User: The target is a DUF7448 domain-containing protein from a viral metagenome.

Target sequence: MFKYKYKENLVRQGYDDWWADLEYDPGEGPEHVEEWYECFKADYLGGIEDMKKQMTTYPKNMTIDTLLGKSLTSIEGDVGTKKITFQTANNETYELSHDQDCCEEVYVVDISGDLQDLIKHPILLAEEIISANSVPDEIKYIDQDKYLYGDSFTWTFYKLATIKGSVTIRWLGTSNGYYSESVDFVRIS

Starting minibinder: SEYIVQEYVAAFEEILEDNPDLSESQQQRALKYFGKLAREKLGPESKEEVKKINKIGREIIKELN

Backbone model:
Amino acid sequence: MFKYKYKENLVRQGYDDWWADLEYDPGEGPEHVEEWYECFKADYLGGIEDMKKQMTTYPKNMTIDTLLGKSLTSIEGDVGTKKITFQTANNETYELSHDQDCCEEVYVVDISGDLQDLIKHPILLAEEIISANSVPDEIKYIDQDKYLYGDSFTWTFYKLATIKGSVTIRWLGTSNGYYSESVDFVRIS
Amino acid sequence: SEYIVQEYVAAFEEILEDNPDLSESQQQRALKYFGKLAREKLGPESKEEVKKINKIGREIIKELN
């Protein structure tokens, strides 16, 4: 698959497209073309650098494996809801949810296993599995036409276990491709 | 336009390469934040470009994992 990493030919292609779309003849002739290209290239690289700087403040530390070794006292949530809340024996509260932008739908479609098996004993397994714009084999039996509304979809599975049993929580996110379909895991207290 | 999409996805690909220890889950969350920044910078007139940025970003993550 072709990579989108910075390449001079991609910047030159963008410049050529921009040049072709000019509404007026700049009147400078060929001798100024390279100077204009260097300005265009500088703006292109500046845009990339700005995005990278803004991303340095992105919080990237909260994953479901944070629950490993913790003993839960309660779990709130059910099929069809948009939130699952976990409380630990140390009075910590964690939440699976989606920060709504507008018109996307992200919600729990299925829970396999018994949520009560996750309580009282330390979490021994905590995994997240993501399948964007594809249907995982384990759920191909589900009527996809019923759930797949919109141009884009993402399946997110959480596999959690204790010595008492295992649970899989299956989320579906759908959108028109403009909004995020991800499930967020955050500590709320 | 086409070069705008390439500018943004090139930036996202570089971010992932600069952070090779991110899990697939963390990469998807990075894309969520990156997509929010793209929507803010490009505005509603560039809806199709943002859709392409998000789609290609998901493809990049899928190929890395």
């Amino acid at each position: 698959m072709f990579k989108y990493k910075y390449k001079e030919n991609l910047v030159r292609q963008g410049y050529d497209d921009w040049w072709a779309d000019l509404e007026y003849d700049p009147g400078e002739g060929p001798e100024h073309v390279e100077e204009w290209y260097e300005c265009f290239k500088a703006d292109y690289l500046g845009g990339i650098e700005d995005m990278k700087k803004q991303m340095t403040t992105y919080p990237k530390n909260m994953t479901i494996d944070t629950l490993l070794g913790k003993s839960l006292t309660s779990i709130e949530g059910d099929v069809g809801t948009k939130k699952i809340t976990f409380q630990t024996a140390n009075n910590e509260t964690y939440e699976l949810s989606h920060d709504q932008d507008c018109c996307e739908e992200v919600y729990v479609v299925d829970i396999s296993g018994d949520l009560q098996d996750l309580i009282k004993h330390p979490i021994l397994l905590a995994e997240e599995i993501i399948s964007a714009n594809s249907v995982p084999d384990e759920i191909k039996y589900i009527d996809q036409d019923k759930y797949l509304y919109g141009d884009s979809f993402t399946w997110t599975f959480y596999k959690l276990a204790t010595i008492k049993g295992s649970v899989t929580i299956r989320w579906l996110g759908t959108s028109n491709g403009y909004y995020s379909e991800s499930v967020d895991f955050v500590r709320i207290s | 336009s086409e070069y705008i999409v390439q500018e943004y996805v090139a930036a996202f690909e570089e971010i992932l390469e600069d952070n090779p220890d991110l899990s697939e889950s963390q990469q998807q969350r990075a894309l969520k934040y990156f997509g929010k920044l793209a929507r803010e910078k490009l505005g509603p007139e560039s809806k199709e470009e943002v859709k392409k940025i998000n789609k290609i970003g998901r493809e990049i993550i899928k190929e890395l994992n």

Model: All structures and binding outcomes here come from computed predictions of the interface, not from measurement.

User: In which direction is Q6D in the binder's first helix predicted to shift affinity?

Model: Neither; affinity is likely about the same. Q6 rests against target L10, while the shorter aspartate finds no stable partner. That contact appears dispensable. The starting design remains the template, the best design so far, on which each mutation is made.

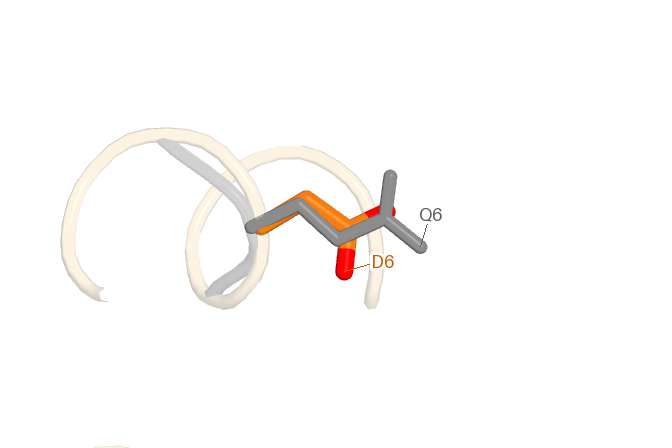
Q6D with the old binder laid onto the new pose, old side chain gray and new orange; target residues, blue in close-ups, are too distant to be drawn. The close-ups each come from a single predicted structure, whose polar contacts are dashed; the text follows the consensus of the predictions, so the two can differ.

User: How does Y8H, in the same helix, alter the modelled interaction?

Model: It leaves it essentially unaltered. Y8 lies against target M51, and histidine keeps that contact and adds target I48. Binder K32 meanwhile loses its salt bridge to target D184. The smaller ring seems an adequate substitute, but the template keeps Y8.

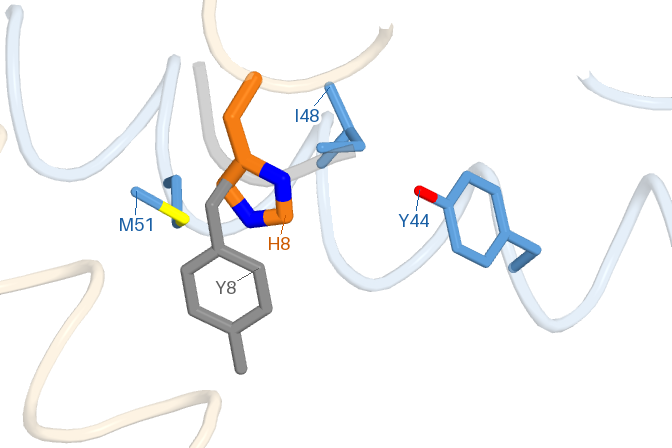
Y8H with target Y44, I48 and M51.

User: Does E63R, in the third helix, lose or gain affinity relative to the template?

Model: Neither gain nor loss is predicted. E63 only grazes target K3, whereas arginine leans on target F2. Binder E13 loses its contacts with target Y4, which may offset the addition. The mutation is not kept.

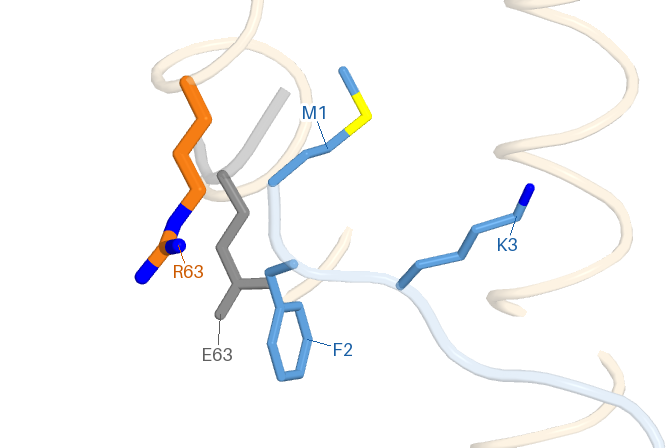
E63R with target M1, F2 and K3.

User: Which way does R39N, in the second helix, move predicted affinity?

Model: Downward. R39 forms a salt bridge with target D101, lies against target Y178 and hydrogen-bonds to its backbone. Asparagine is short and neutral, so it cannot supply that charge pair. The variant has no reliable pose from which to read new contacts, and R39 stays.

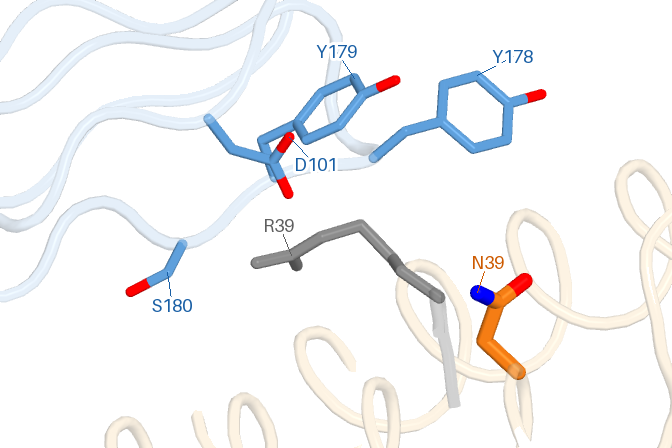
R39N with target D101, Y178, Y179 and S180.

User: What does A30M, also in the second helix, do to the interaction?

Model: The predicted interaction is about the same. A30 sits at the edge of target M55 and Y58, and methionine reaches far enough to settle against M55. Elsewhere, salt bridges from binder K32 to target D184 and from binder R58 to target E181 disappear. The extra bulk brings no net benefit, so A30 remains.

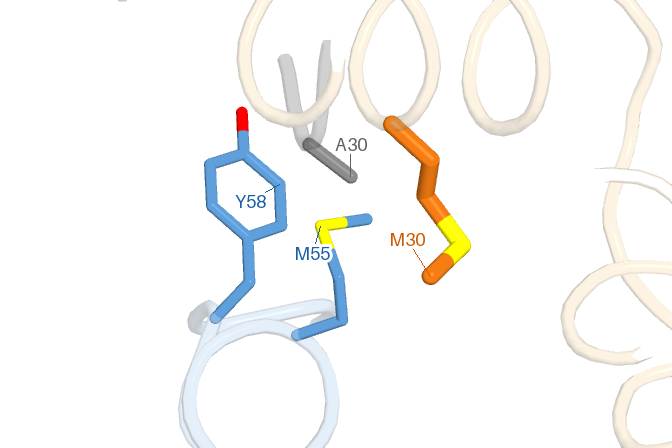
A30M with target M55 and Y58.

User: Is E7S, in the first helix, expected to gain or lose affinity?

Model: It is expected to gain. Both glutamate and serine sit against target Y44, so the contacts do not explain the difference. Removing a negative charge near target D43 may help, but that is an inference. E7S enters the template.

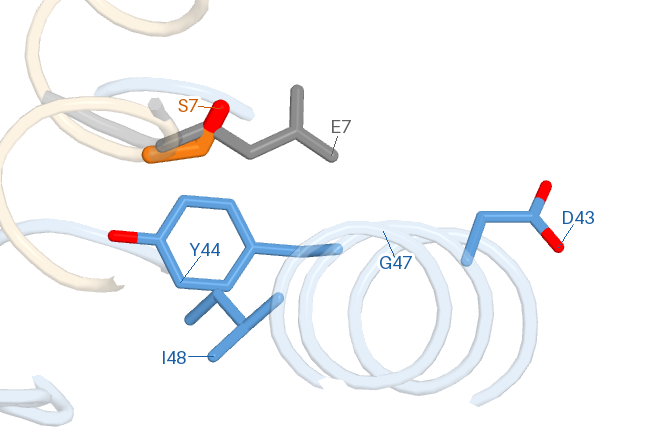
E7S with target D43, Y44, G47 and I48.

User: In which direction does R39M shift affinity?

Model: Downward; affinity likely drops. In this template, R39 pairs with target D101, hydrogen-bonds to the backbone of target Y178 and lies against both Y178 and Y179. Methionine is long and could suit aromatic neighbours, but it has no charge, and the variant cannot be placed with confidence. Length alone seems insufficient, and R39 stays.

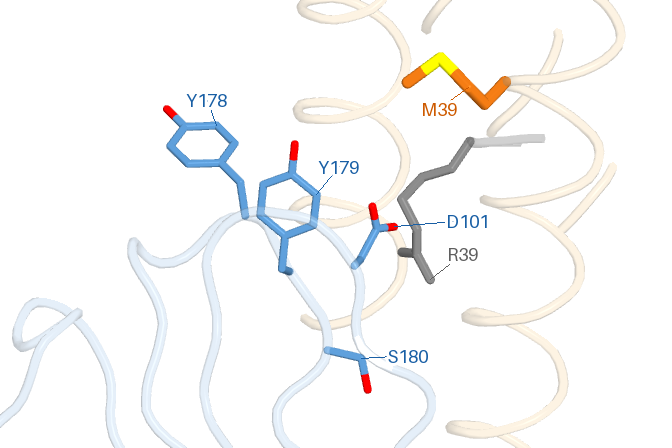
R39M with target D101, Y178, Y179 and S180.

User: How does I56M, in the third helix, change the interaction?

Model: The predicted interaction is diminished. Isoleucine and methionine both contact target Y4, so the contacts offer no explanation. The branched, less flexible isoleucine may simply fit the ring better. The template keeps I56.

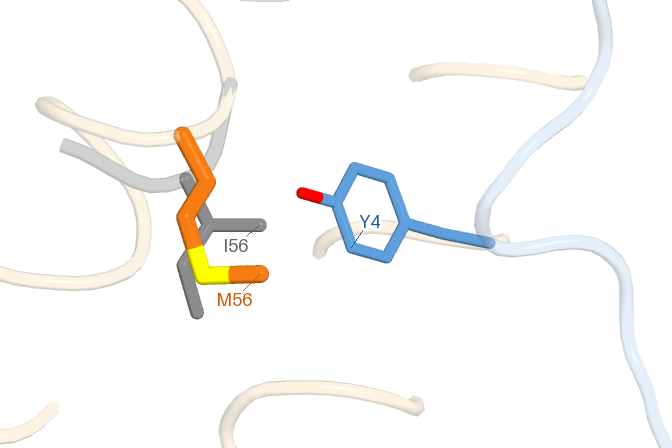
I56M with target Y4.

User: Does R39E lose or gain affinity against the template?

Model: It is predicted to lose affinity. Glutamate puts a negative charge where arginine pairs with target D101, presumably replacing attraction with repulsion. The modelled pose is too uncertain to confirm that or to show what happens at target Y178 and Y179. The mutation is dropped.

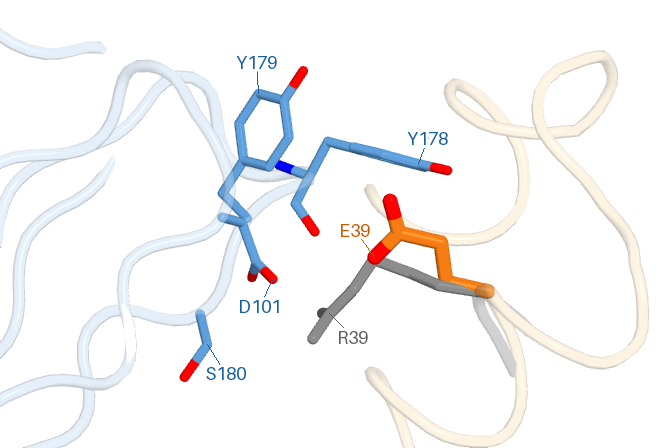
R39E laid onto the earlier design's pose, with target D101, Y178, Y179 and S180.

User: Which way does R39K shift affinity?

Model: Upward; affinity likely rises. Lysine retains the salt bridge to target D101 and the contact with Y178, while giving up arginine's backbone hydrogen bond and its contact with Y179. Binder K36 also picks up target S180.

Since asparagine, methionine and glutamate all fare worse, positive charge appears to be what position 39 needs. The contacts leave open why lysine beats arginine. R39K joins E7S in the template.

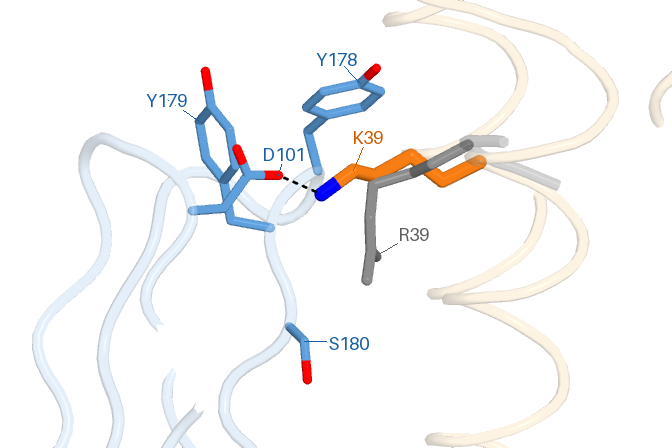
R39K with target D101, Y178, Y179 and S180.

User: How does E17N, in the first helix, alter the interaction?

Model: It is diminished in the prediction. Both side chains touch target F2. Binder Y3 and S7 gain hydrogen bonds to target Y44, while binder E14 no longer rests on target K52 and binder K36 leaves target S180. These mixed changes give no clear cause. Negative charge may be useful here, since E17 pairs with target K5 in the starting design. E17 stays.

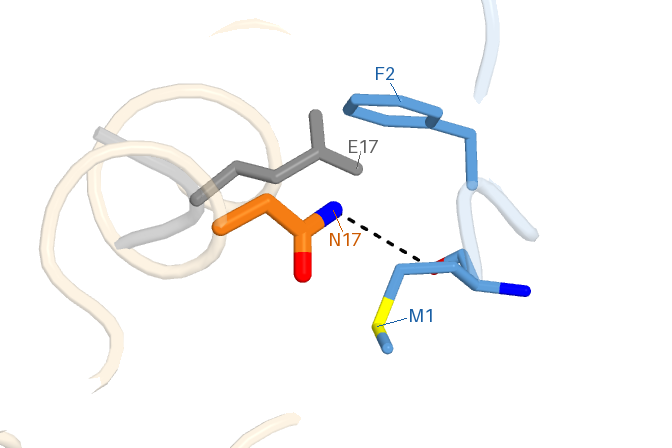
E17N with target M1 and F2.

User: Does Y33G, in the second helix, gain or lose predicted affinity?

Model: It gains. Y33 lies against target M55 and Y58, which glycine hardly reaches. The only new feature is that binder E2 comes near target D17, a pairing of like charges, so the contacts do not account for the gain. Glycine also tends to destabilize helices. Perhaps the bulky ring crowds this patch, but that is conjecture. Y33G is carried forward.

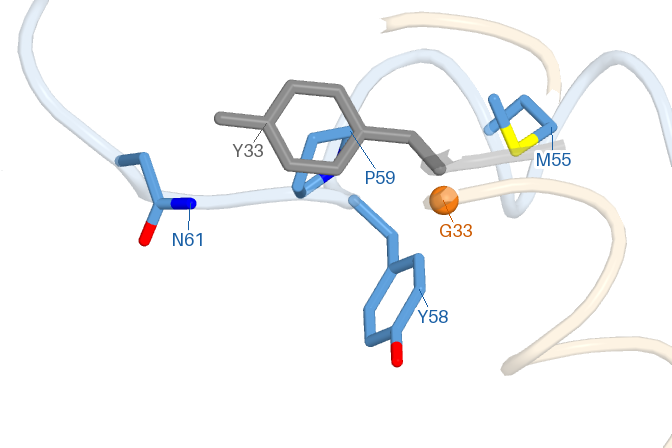
Y33G with target M55, Y58, P59 and N61.

User: In which direction does L37N, one helical turn along, shift affinity?

Model: Sharply downward, by prediction. L37 nestles among target M51, Q54, M55 and Y58. Asparagine trades all of that for a hydrogen bond to Q54, and binder K41 loses both its salt bridge to target D50 and its contact with M51. A polar amide is probably a poor replacement for leucine on this largely hydrophobic surface. L37 stays.

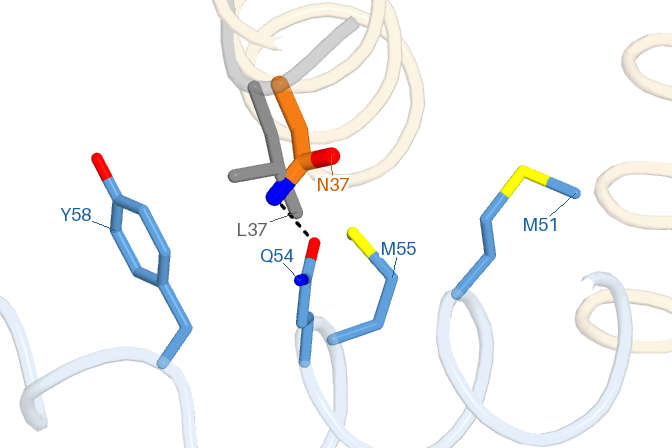
L37N with target M51, Q54, M55 and Y58.

User: What does A10E, in the first helix, do to the interaction?

Model: The modelled interaction is diminished. A10 lightly brushes target Y4, Y44 and I48. Glutamate only skims target Y4, K5 and K7, forming no salt bridge with either lysine. A larger, charged group may be costly beside those nonpolar residues when it has no partner. The template keeps A10.

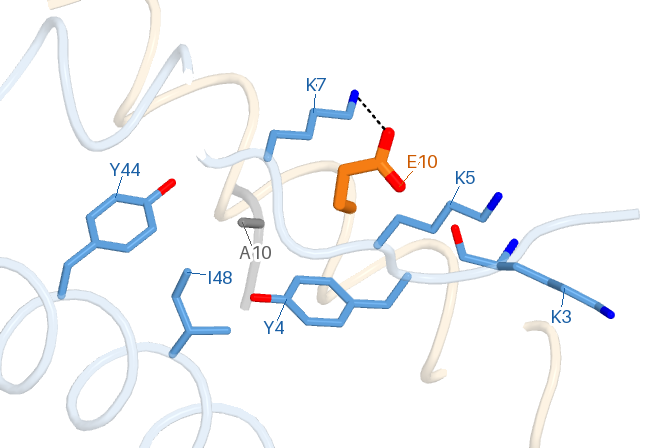
A10E with target K3, Y4, K5, K7, Y44 and I48.

User: Does K47M, in the third helix, lose or gain affinity?

Model: It is predicted to gain affinity. Lysine and methionine both rest on target Y178, and with methionine present, binder K39 also contacts target Y179. K47 has no salt bridge to lose, and an uncharged, hydrophobic chain plausibly suits the tyrosine ring better. K47M enters the template.

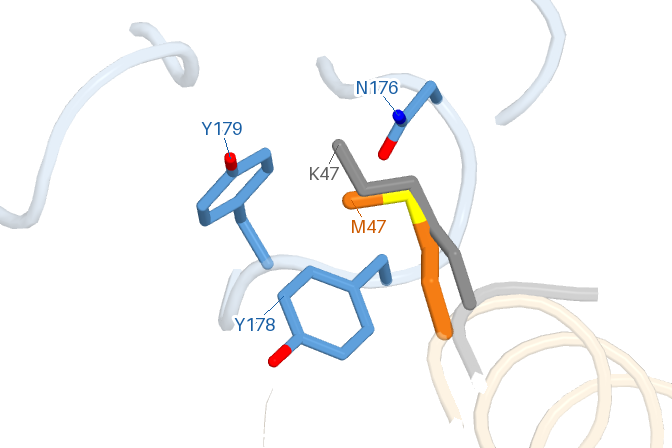
K47M with target N176, Y178 and Y179.

User: Which way does F34M, in the second helix, shift affinity?

Model: Downward; affinity likely drops a great deal. F34 spans target M51 and M55, whereas methionine holds only M55. Binder L37 also loses target Y58, and binder K32 moves from target T154 to S182 and D184. The broad, rigid ring probably fills this patch and steadies its neighbours in a way a flexible chain cannot. F34 stays.

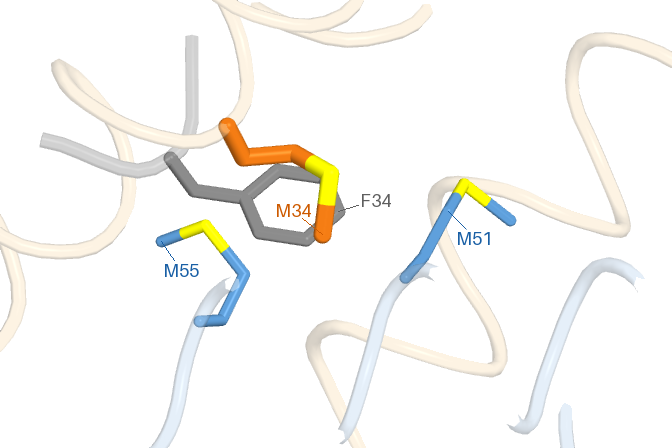
F34M with target M51 and M55.

User: How does R29E, in the same helix, alter the interaction?

Model: The predicted interaction is greatly diminished. R29 forms salt bridges with target E128 and D184, lies against I130 and hydrogen-bonds to the backbone of V183. Glutamate loses all of these and brings its negative charge close to E128. Binder S25 and K32 also let go of target I129 and T154, respectively. Charge reversal at this acidic site is the likely cause, and R29 stays.

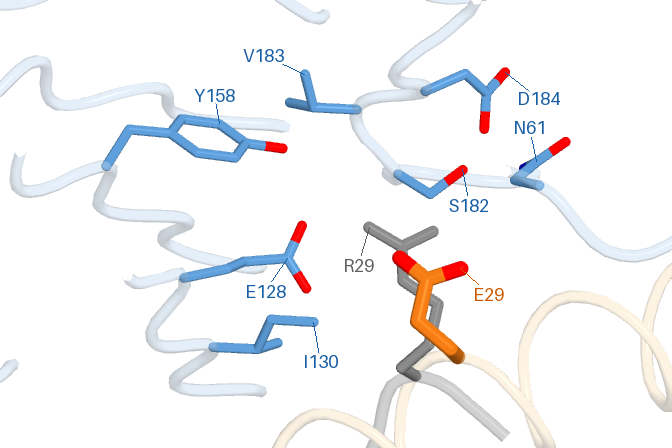
R29E with target N61, E128, I130, Y158, S182, V183 and D184.

User: Which design comes out best overall?

Model: It is E7S+Y33G+R39K+K47M. It has a confidently modelled interface and is predicted to bind far better than the starting design.

Final sequence: SEYIVQSYVAAFEEILEDNPDLSESQQQRALKGFGKLAKEKLGPESMEEVKKINKIGREIIKELN

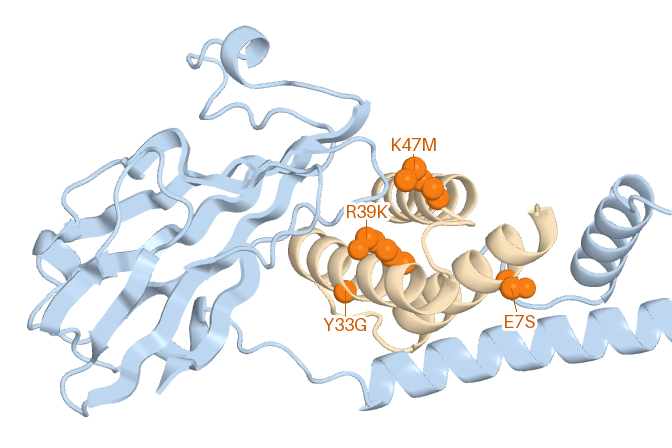
The final complex, with the target pale blue, the binder pale orange and the side chains that differ from the start as orange spheres.

User: What does this target want from a binder?

Model: The predictions favor a second helix that combines hydrophobic packing with well-placed positive charge. Binder F34 and L37 cover the target's helical patch of M51, M55 and Y58, which seems to need an aromatic ring at 34 and a nonpolar side chain at 37. Binder R29 meets acidic target E128 and D184, and position 39 needs a positive charge for target D101, with lysine preferred.

On the third helix, the predictions favor methionine over lysine at 47, against target Y178, and isoleucine over methionine at 56, against target Y4. On the first helix, they favor serine over glutamate at 7, a small alanine at 10 and glutamate over asparagine at 17. Glycine is preferred to tyrosine at binder position 33, although the contacts do not show why. Binder positions 6, 8, 30 and 63 tolerate the substitution tried at each.

The changes to avoid most, given their large predicted losses, are reversing the charge at 29, replacing the ring at 34 with a flexible chain and making 37 polar. The predictions also disfavor a neutral or acidic residue at 39 and glutamate at 10.